The site on the sigma subunit of bacterial glutamate mutase posed a familiar chemical problem: how to cover a largely helical surface where leucine, valine and alanine lie among histidines and a few charged groups. A binder has to bury the nonpolar parts without crowding them or stranding polar atoms away from water. The binder here was a 70-residue miniprotein. All structures and binding effects described below were predicted by computer, and none was measured.

Target sequence: MQQRKIILGVAASDAHAVANHLIAHALRGIGYTVVNLGTCTPVEEFAEACREHPDAEAVVIGSLNGHIHEDLRDLAATKAEGAIRCPVIVGGNLSVGSKKDPAALERLYRLGVDRIVNDPAALPAVLDELRATRPVAEPLLAVS

Starting binder: SPLENMTPADMAVARMMKGRLGEMIRNLPDDPKINRFVLGMTELAREFVADYDDELRRQLDGQIRELRAQ

The predicted pose of the binder on its target:
């Protein structure tokens, strides 16, 4: 377990490739193994990737086109059936450039999103936080 | 050659990242891992814009130099 693994992609209706490449490259640069599913990735493909990579510690989903709620409509059911068991993080320009609407954010959490990351520079810290809060009784969680 | 496929939407994302990267660097925590993460994003963003926006490229080159000095 020398490298931490992330499943990364861009939501199903979204073809924005530049942000996808930037995040994958930056994560790899700090030692992550990144399974990058690319753009236009539906929830079912994220679930398939989780089955193929049960050691992935998180799923990171980007969305810039404003359709994230529609793209993630099946996420809660997918998590409930156990097909995605690791935390799901969502980020992108929509969360930063749009008005902060509490109802829209609450909808994402109800859809099964665990964390929303508005600033890409916060992603490594959020990943460390999620790993440290896993239910392992006495891990080395404070070492971060 | 990856830059041959840059769309107007891709260029809009690159320009949006200019402001965000500037703020990130000015407020970057004293944490080498976060510094390296931001450096990686900045380096690749610089490659994407290299032939399309000279001002943005020069700003990103300056930011890279600053990040590498840390």
């Amino acid at each position: 377990m020398q490298q931490r693994k992330i499943i990364l992609g861009v939501a199903a209706s979204d073809a924005h490739a530049v942000a996808n490449h930037l995040i994958a490259h930056a994560l790899r640069g700090i030692g992550y193994t990144v399974v990058n599913l690319g753009t236009c990735t539906p929830v079912e493909e994220f679930a398939e990737a989780c089955r193929e990579h049960p050691d992935a510690e998180a799923v990171v989903i980007g969305s810039l086109n404003g359709h994230i709620h529609e793209d993630l409509r099946d996420l809660a059911a997918t998590k409930a059936e156990g097909a995605i068991r690791c935390p799901v993080i969502v980020g992108g320009n929509l969360s930063v450039g749009s008005k902060k609407d509490p109802a829209a954010l609450e909808r994402l959490y109800r859809l099964g999103v665990d964390r929303i990351v508005n600033d890409p520079a916060a992603l490594p810290a959020v990943l460390d936080e999620l790993r440290a809060t896993r239910p392992v009784a006495e891990p080395l969680l404070a070492v971060s | 050659s990856p830059l041959e496929n840059m769309t107007p939407a891709d260029m809009a994302v690159a320009r949006m990242m200019k402001g965000r990267l500037g703020e990130m660097i000015r407020n970057l925590p004293d944490d080498p891992k976060i510094n390296r993460f931001v450096l990686g994003m900045t380096e690749l963003a610089r490659e994407f814009v290299a032939d399309y926006d000279d001002e943005l490229r020069r700003q990103l080159d300056g930011q890279i130099r600053e990040l590498r000095a840390q």

In the starting model, the binder's second helix laid F37, M41, L44, A45 and F48 along the target helix that carries V18, L22, A26 and I30. The binder's first helix added M17 against target L22 and M24 against target P120 and A121. Binder R20 hydrogen-bonded to the backbone of target N118, while binder K33 formed a salt bridge with target D128, close to the like charge of target R4. Each trial made one change to the binder and was compared with the parent, meaning the best design up to that point.

In trial 1, the A45L variant was predicted to be a much weaker binder than the parent. Binder A45, on the second helix, had rested its methyl group on target L22, and with leucine there the complex could not be modelled with confidence. Position 45 sits about a helical turn from the binder's bulky F48, which also touched target L22, so the larger side chain may have lacked room in these surroundings.

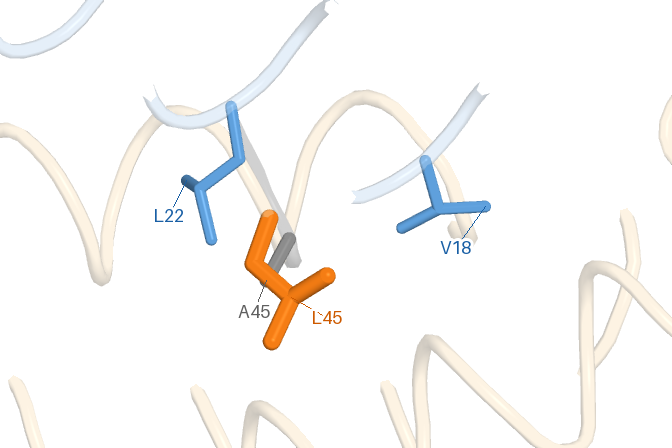
Binder change A45L near target V18 and L22, with the old side chain in gray, the new one in orange and target residues in blue. These views use one predicted model apiece and draw its polar contacts as dashes; only those that persist from model to model count as bonds in the text.

In trial 2, the computed affinity of the L44I variant sank below the parent's. Isoleucine met the same target residues as leucine had, H21, L22 and H25, but binder M41 lost target A26 and binder A45 lost target L22. Isoleucine branches at the beta carbon, next to the backbone, and that bulk may have changed how the second helix sat.

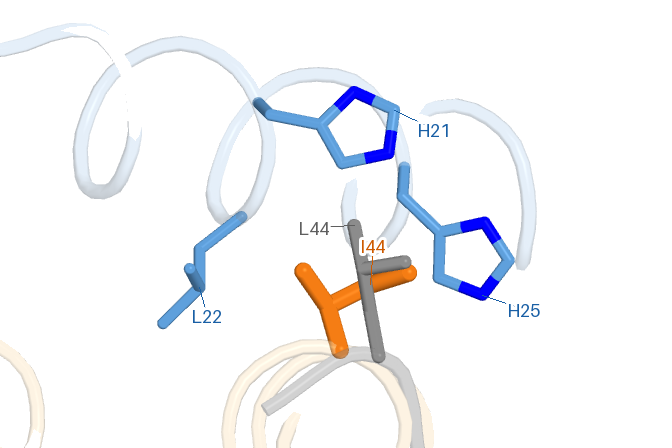
Binder change L44I beside target H21, L22 and H25.

Trial 3 introduced F48H, and the predicted affinity fell. The phenylalanine, further along the second helix, had covered target V18, H21 and L22, whereas histidine kept only V18. A polar ring was probably a poor match for this mostly greasy patch.

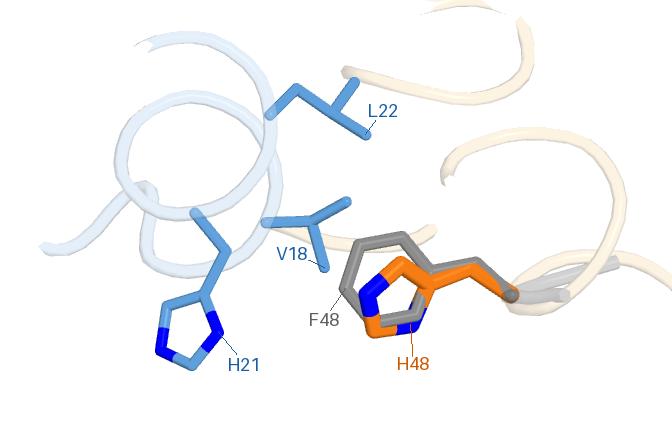
Binder change F48H with target V18, H21 and L22.

Trial 4, V13F, brought no real change from the parent in predicted binding. Valine, on the binder's first helix, had only grazed target H16, V18, A19 and L64. Phenylalanine settled against V18, A19 and L64 and reached target L94 as well. The contacts do not explain why this fuller packing earned nothing, and the valine stayed.

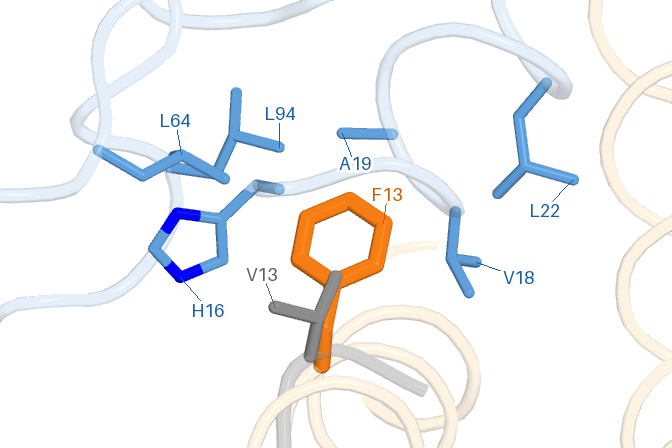
Binder change V13F among target H16, V18, A19, L22, L64 and L94.

In trial 5, the R36Q variant was modelled as a roughly equivalent binder to the parent. The arginine, early in the second helix, had leaned on target G29 and I30 without forming a salt bridge. Glutamine kept I30, and binder V13 drew closer to target H16 and L64. The positive charge seemed dispensable, but with no gain the change was not kept.

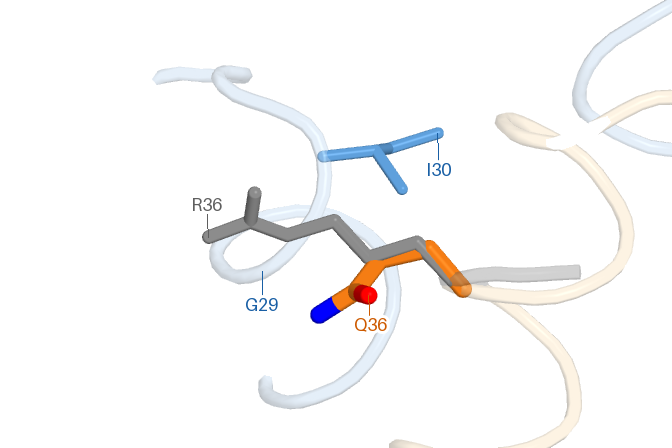
Binder change R36Q next to target G29 and I30.

In trial 6, the expected affinity of the F48L variant rose above the parent's. Leucine only brushed target V18 and L22, where phenylalanine had pressed on both and on H21, so added contact at this position cannot account for the gain. My inference is that leucine kept the nonpolar character that histidine had given up while letting the helix sit more comfortably than the rigid ring did. The F48L design became the parent.

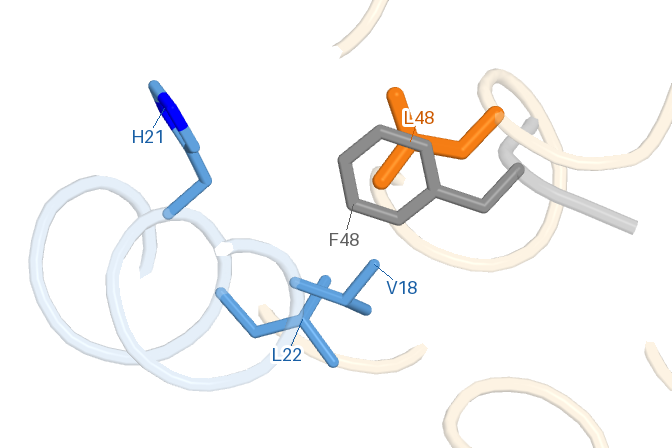
Binder change F48L with target V18, H21 and L22.

Trial 7 introduced F37I, and the predicted affinity dropped steeply. Binder F37 had lain between two target helices, touching A26, L27 and I30 on one side and A121, L123 and P124 on the other. With isoleucine, no reliable bound arrangement emerged. A shorter aliphatic side chain presumably could not span that groove as the broad, flat ring had.

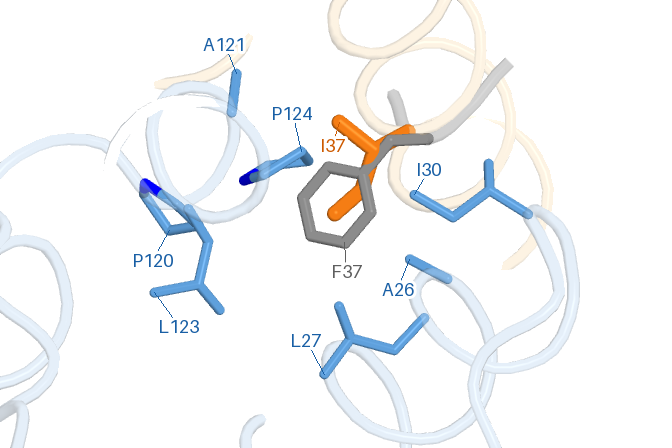
Binder change F37I amid target A26, L27, I30, P120, A121, L123 and P124.

Trial 8, L3T, was a step back from the parent in computed binding. In the parent, L3 on the binder's N-terminal loop lay against target V18 and H21, while threonine made no lasting contact with the target. The smaller, more polar residue probably left that end of the site less well covered, which suggests that even the loop contributed.

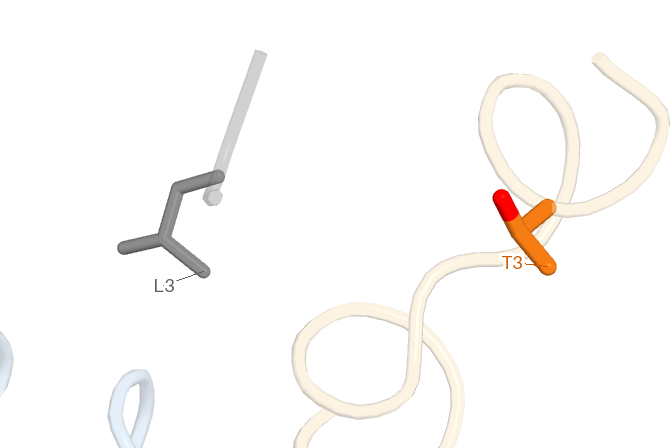
Binder change L3T, with the old binder superimposed on the new pose and no target residue near enough to be drawn.

In trial 9, the A45Y variant was predicted to bind far more weakly than the parent. The alanine's contact with target L22 gave way to a complex too uncertain to interpret. Tyrosine is long, rigid and tipped with a hydroxyl, and it was probably more than this space could hold, even with leucine now at binder position 48.

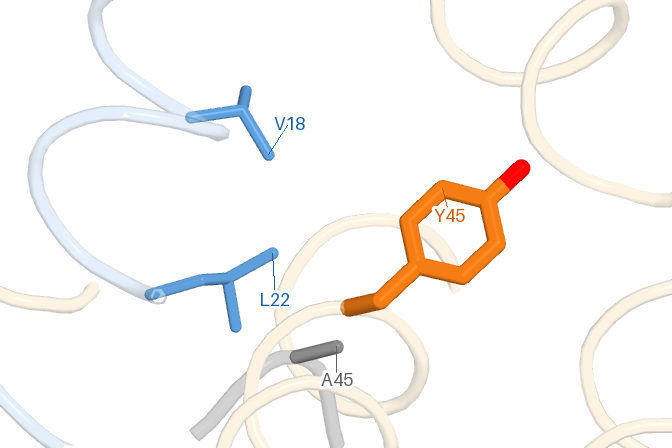
Binder change A45Y near target V18 and L22.

In trial 10, the modelled affinity of the L44V variant sank far below the parent's. Valine still touched target H21, L22 and H25, and binder L48 gained firmer contact with target V18. However, binder M41 again lost target A26 and binder A45 again lost target L22. Seeing the same losses with isoleucine and valine pointed to their shared beta branch, which also tends to be unfavorable within a helix.

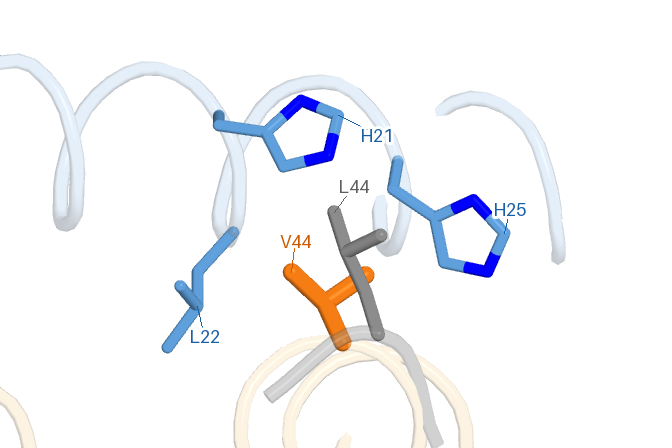
Binder change L44V beside target H21, L22 and H25.

Trial 11 introduced V38L, and the expected affinity declined. Both side chains, next to F37 on the binder's second helix, touched target A121, so the extra carbon found no new partner. Meanwhile binder V13 lost its contact with target V18. The longer residue may have nudged the binder out of position, though the contacts offer only that indirect hint.

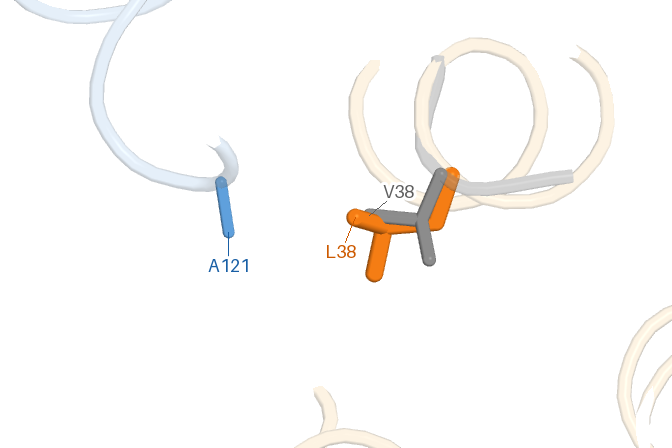
Binder change V38L next to target A121.

Trial 12, F37L, was a large predicted regression from the parent. The ring's packing across the groove, from target A26, L27 and I30 to A121, L123 and P124, was again replaced by a model with no dependable placement. Leucine has no beta branch and suits helices well, so the likeliest common fault of both replacements was the loss of phenylalanine's size and flat shape.

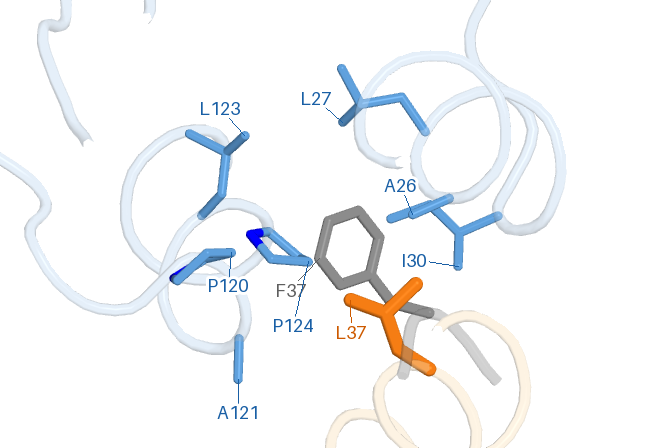
Binder change F37L amid target A26, L27, I30, P120, A121, L123 and P124.

In trial 13, the D10L variant was computed to be a far weaker binder than the parent. Binder D10, on the first helix, had rested against target V18, and leucine might have seemed the more natural partner for a valine. Yet the variant found no convincing position on the target. The aspartate may have helped to organize the start of its helix, but its contact with the target does not explain the result.

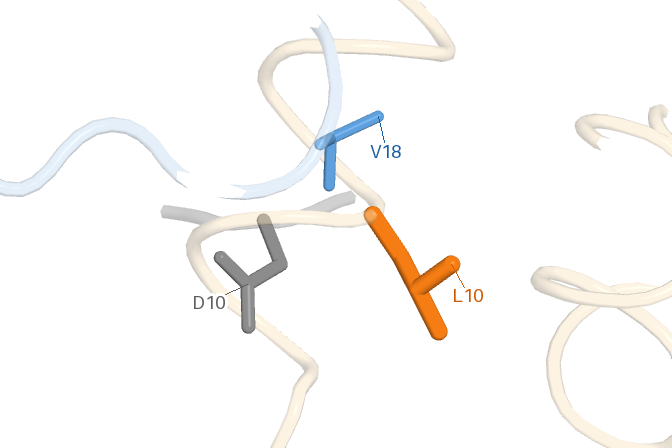
Binder change D10L near target V18, with the variant superimposed on the earlier design's pose.

In trial 14, A45L was tried on the parent carrying L48, and its predicted affinity rose far above that parent's. Leucine packed against target L22, as alanine had, while binder M41 lost target A26. The larger side chain presumably buried L22 more completely. The same change had been very damaging in trial 1, and the only difference in sequence was phenylalanine or leucine at binder position 48. The two positions therefore appeared coupled, most simply because removing the ring had made room for a leucine, though not for a tyrosine. The design with both F48L and A45L became the parent.

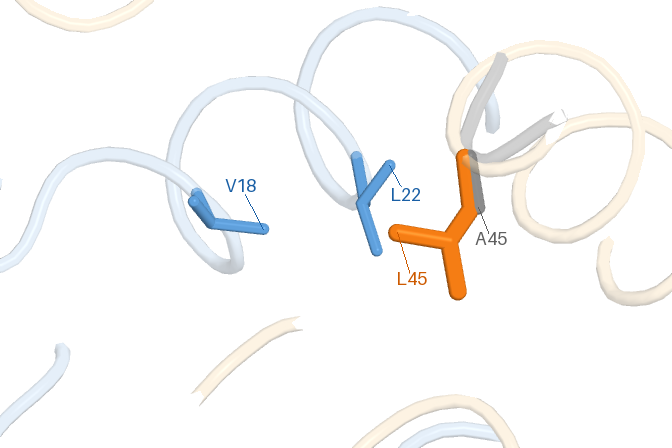
Binder change A45L near target V18 and L22.

Trial 15 introduced L44A, and the predicted affinity held about steady. Alanine kept target L22 and H25 and let go of H21, but binder L48 picked up H21 and binder M41 regained target A26. With L45 present, at least, position 44 did not need a large side chain. That fitted the idea that isoleucine and valine had suffered from their branching more than from lost surface. The parent kept its leucine.

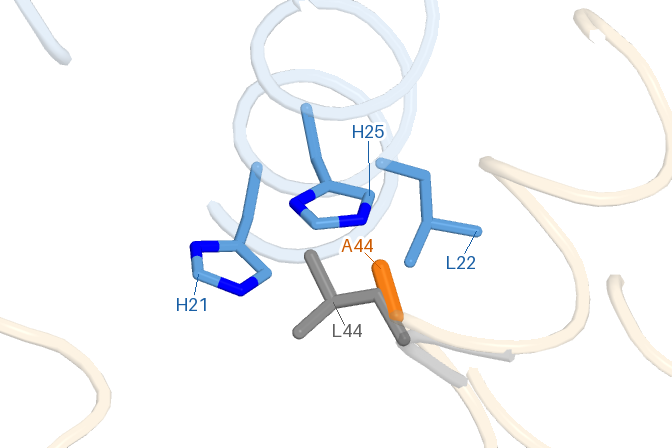
Binder change L44A beside target H21, L22 and H25.

Trial 16, L45M, was a setback relative to the parent in modelled binding. Methionine still lay on target L22, but binder M17 lost its own contact with that residue. The longer, more flexible chain may have intruded on M17 and filled the space less neatly than leucine's compact fork.

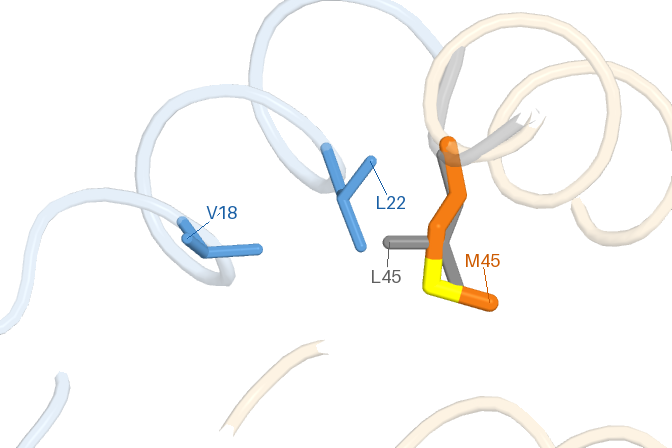
Binder change L45M near target V18 and L22.

In trial 17, the V13L variant was expected to bind much more weakly than the parent. Valine had packed on target V18 in this parent, whereas leucine met target L64 instead. Size alone is a poor explanation, since the larger phenylalanine had been tolerated in the starting design. Phenylalanine had maintained contact with V18, so losing it may have mattered, although the two trials had different parents.

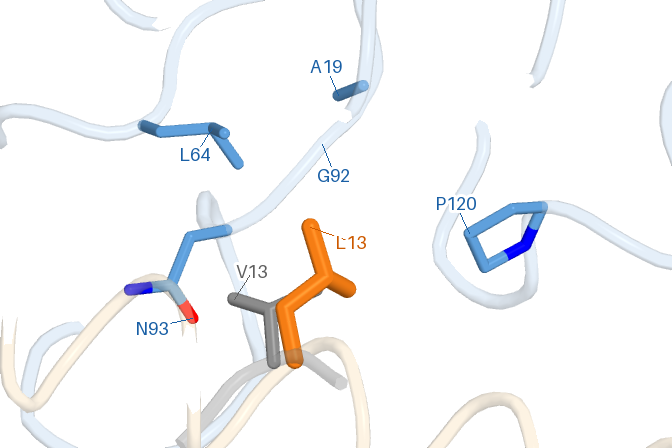
Binder change V13L with target A19, L64, G92, N93 and P120, the old binder superimposed on the new pose.

In trial 18, the computed affinity of the L48A variant sank far below the parent's. Binder L48 had made only glancing contact with target L22, yet with alanine the complex could no longer be placed reliably. So light a contact does not explain so large a loss. The leucine may have supported neighboring binder side chains or shielded the edge of the patch from water.

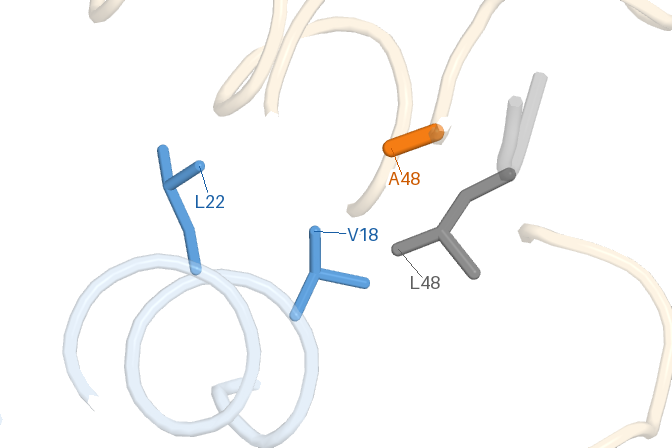
Binder change L48A near target V18 and L22.

The best design overall was that of trial 14, which differed from the start by F48L and A45L. It was predicted to bind far better than the starting design, and its interface was modelled with confidence.

Final binder: SPLENMTPADMAVARMMKGRLGEMIRNLPDDPKINRFVLGMTELLRELVADYDDELRRQLDGQIRELRAQ

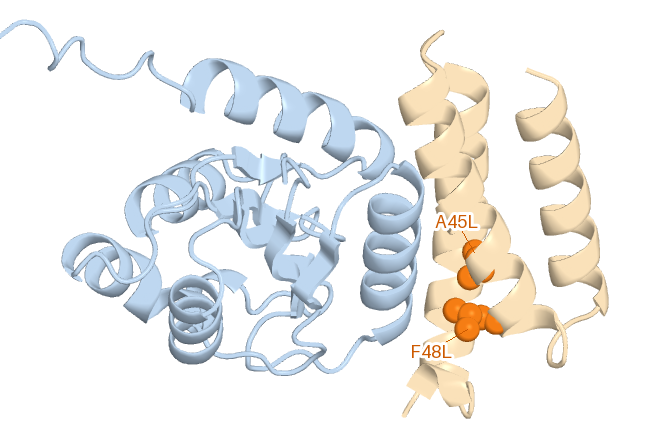
The whole final complex, with the target in pale blue, the binder in pale orange and the side chains that differ from the start as orange spheres.

Taken together, the predictions favored a binder that filled the groove between the target's helices and fitted closely around target L22. The groove wanted phenylalanine at binder position 37, where neither leucine nor isoleucine would serve. Around L22, the preferred arrangement was leucine at both 45 and 48, alongside binder M17 and M41. Leucine at 45 paid off only once the ring at 48 had been replaced, and methionine or tyrosine at 45 did worse. Position 48 called for a medium-sized nonpolar side chain, with histidine and alanine both disfavored. Position 44 accepted leucine or, in the final setting, alanine, but not the beta-branched residues tried there.

At the margins, the models favored keeping binder L3, D10 and V13 near target V18 and H21, and the small V38 against target A121, while glutamine could stand in for binder R36. The polar links from binder R20 to target N118 and from binder K33 to target D128 were present in the final model but were never tested. The main thing to avoid was adding hydrophobic bulk for its own sake, since the predicted gains came from side chains that suited both the target and their neighbors on the binder.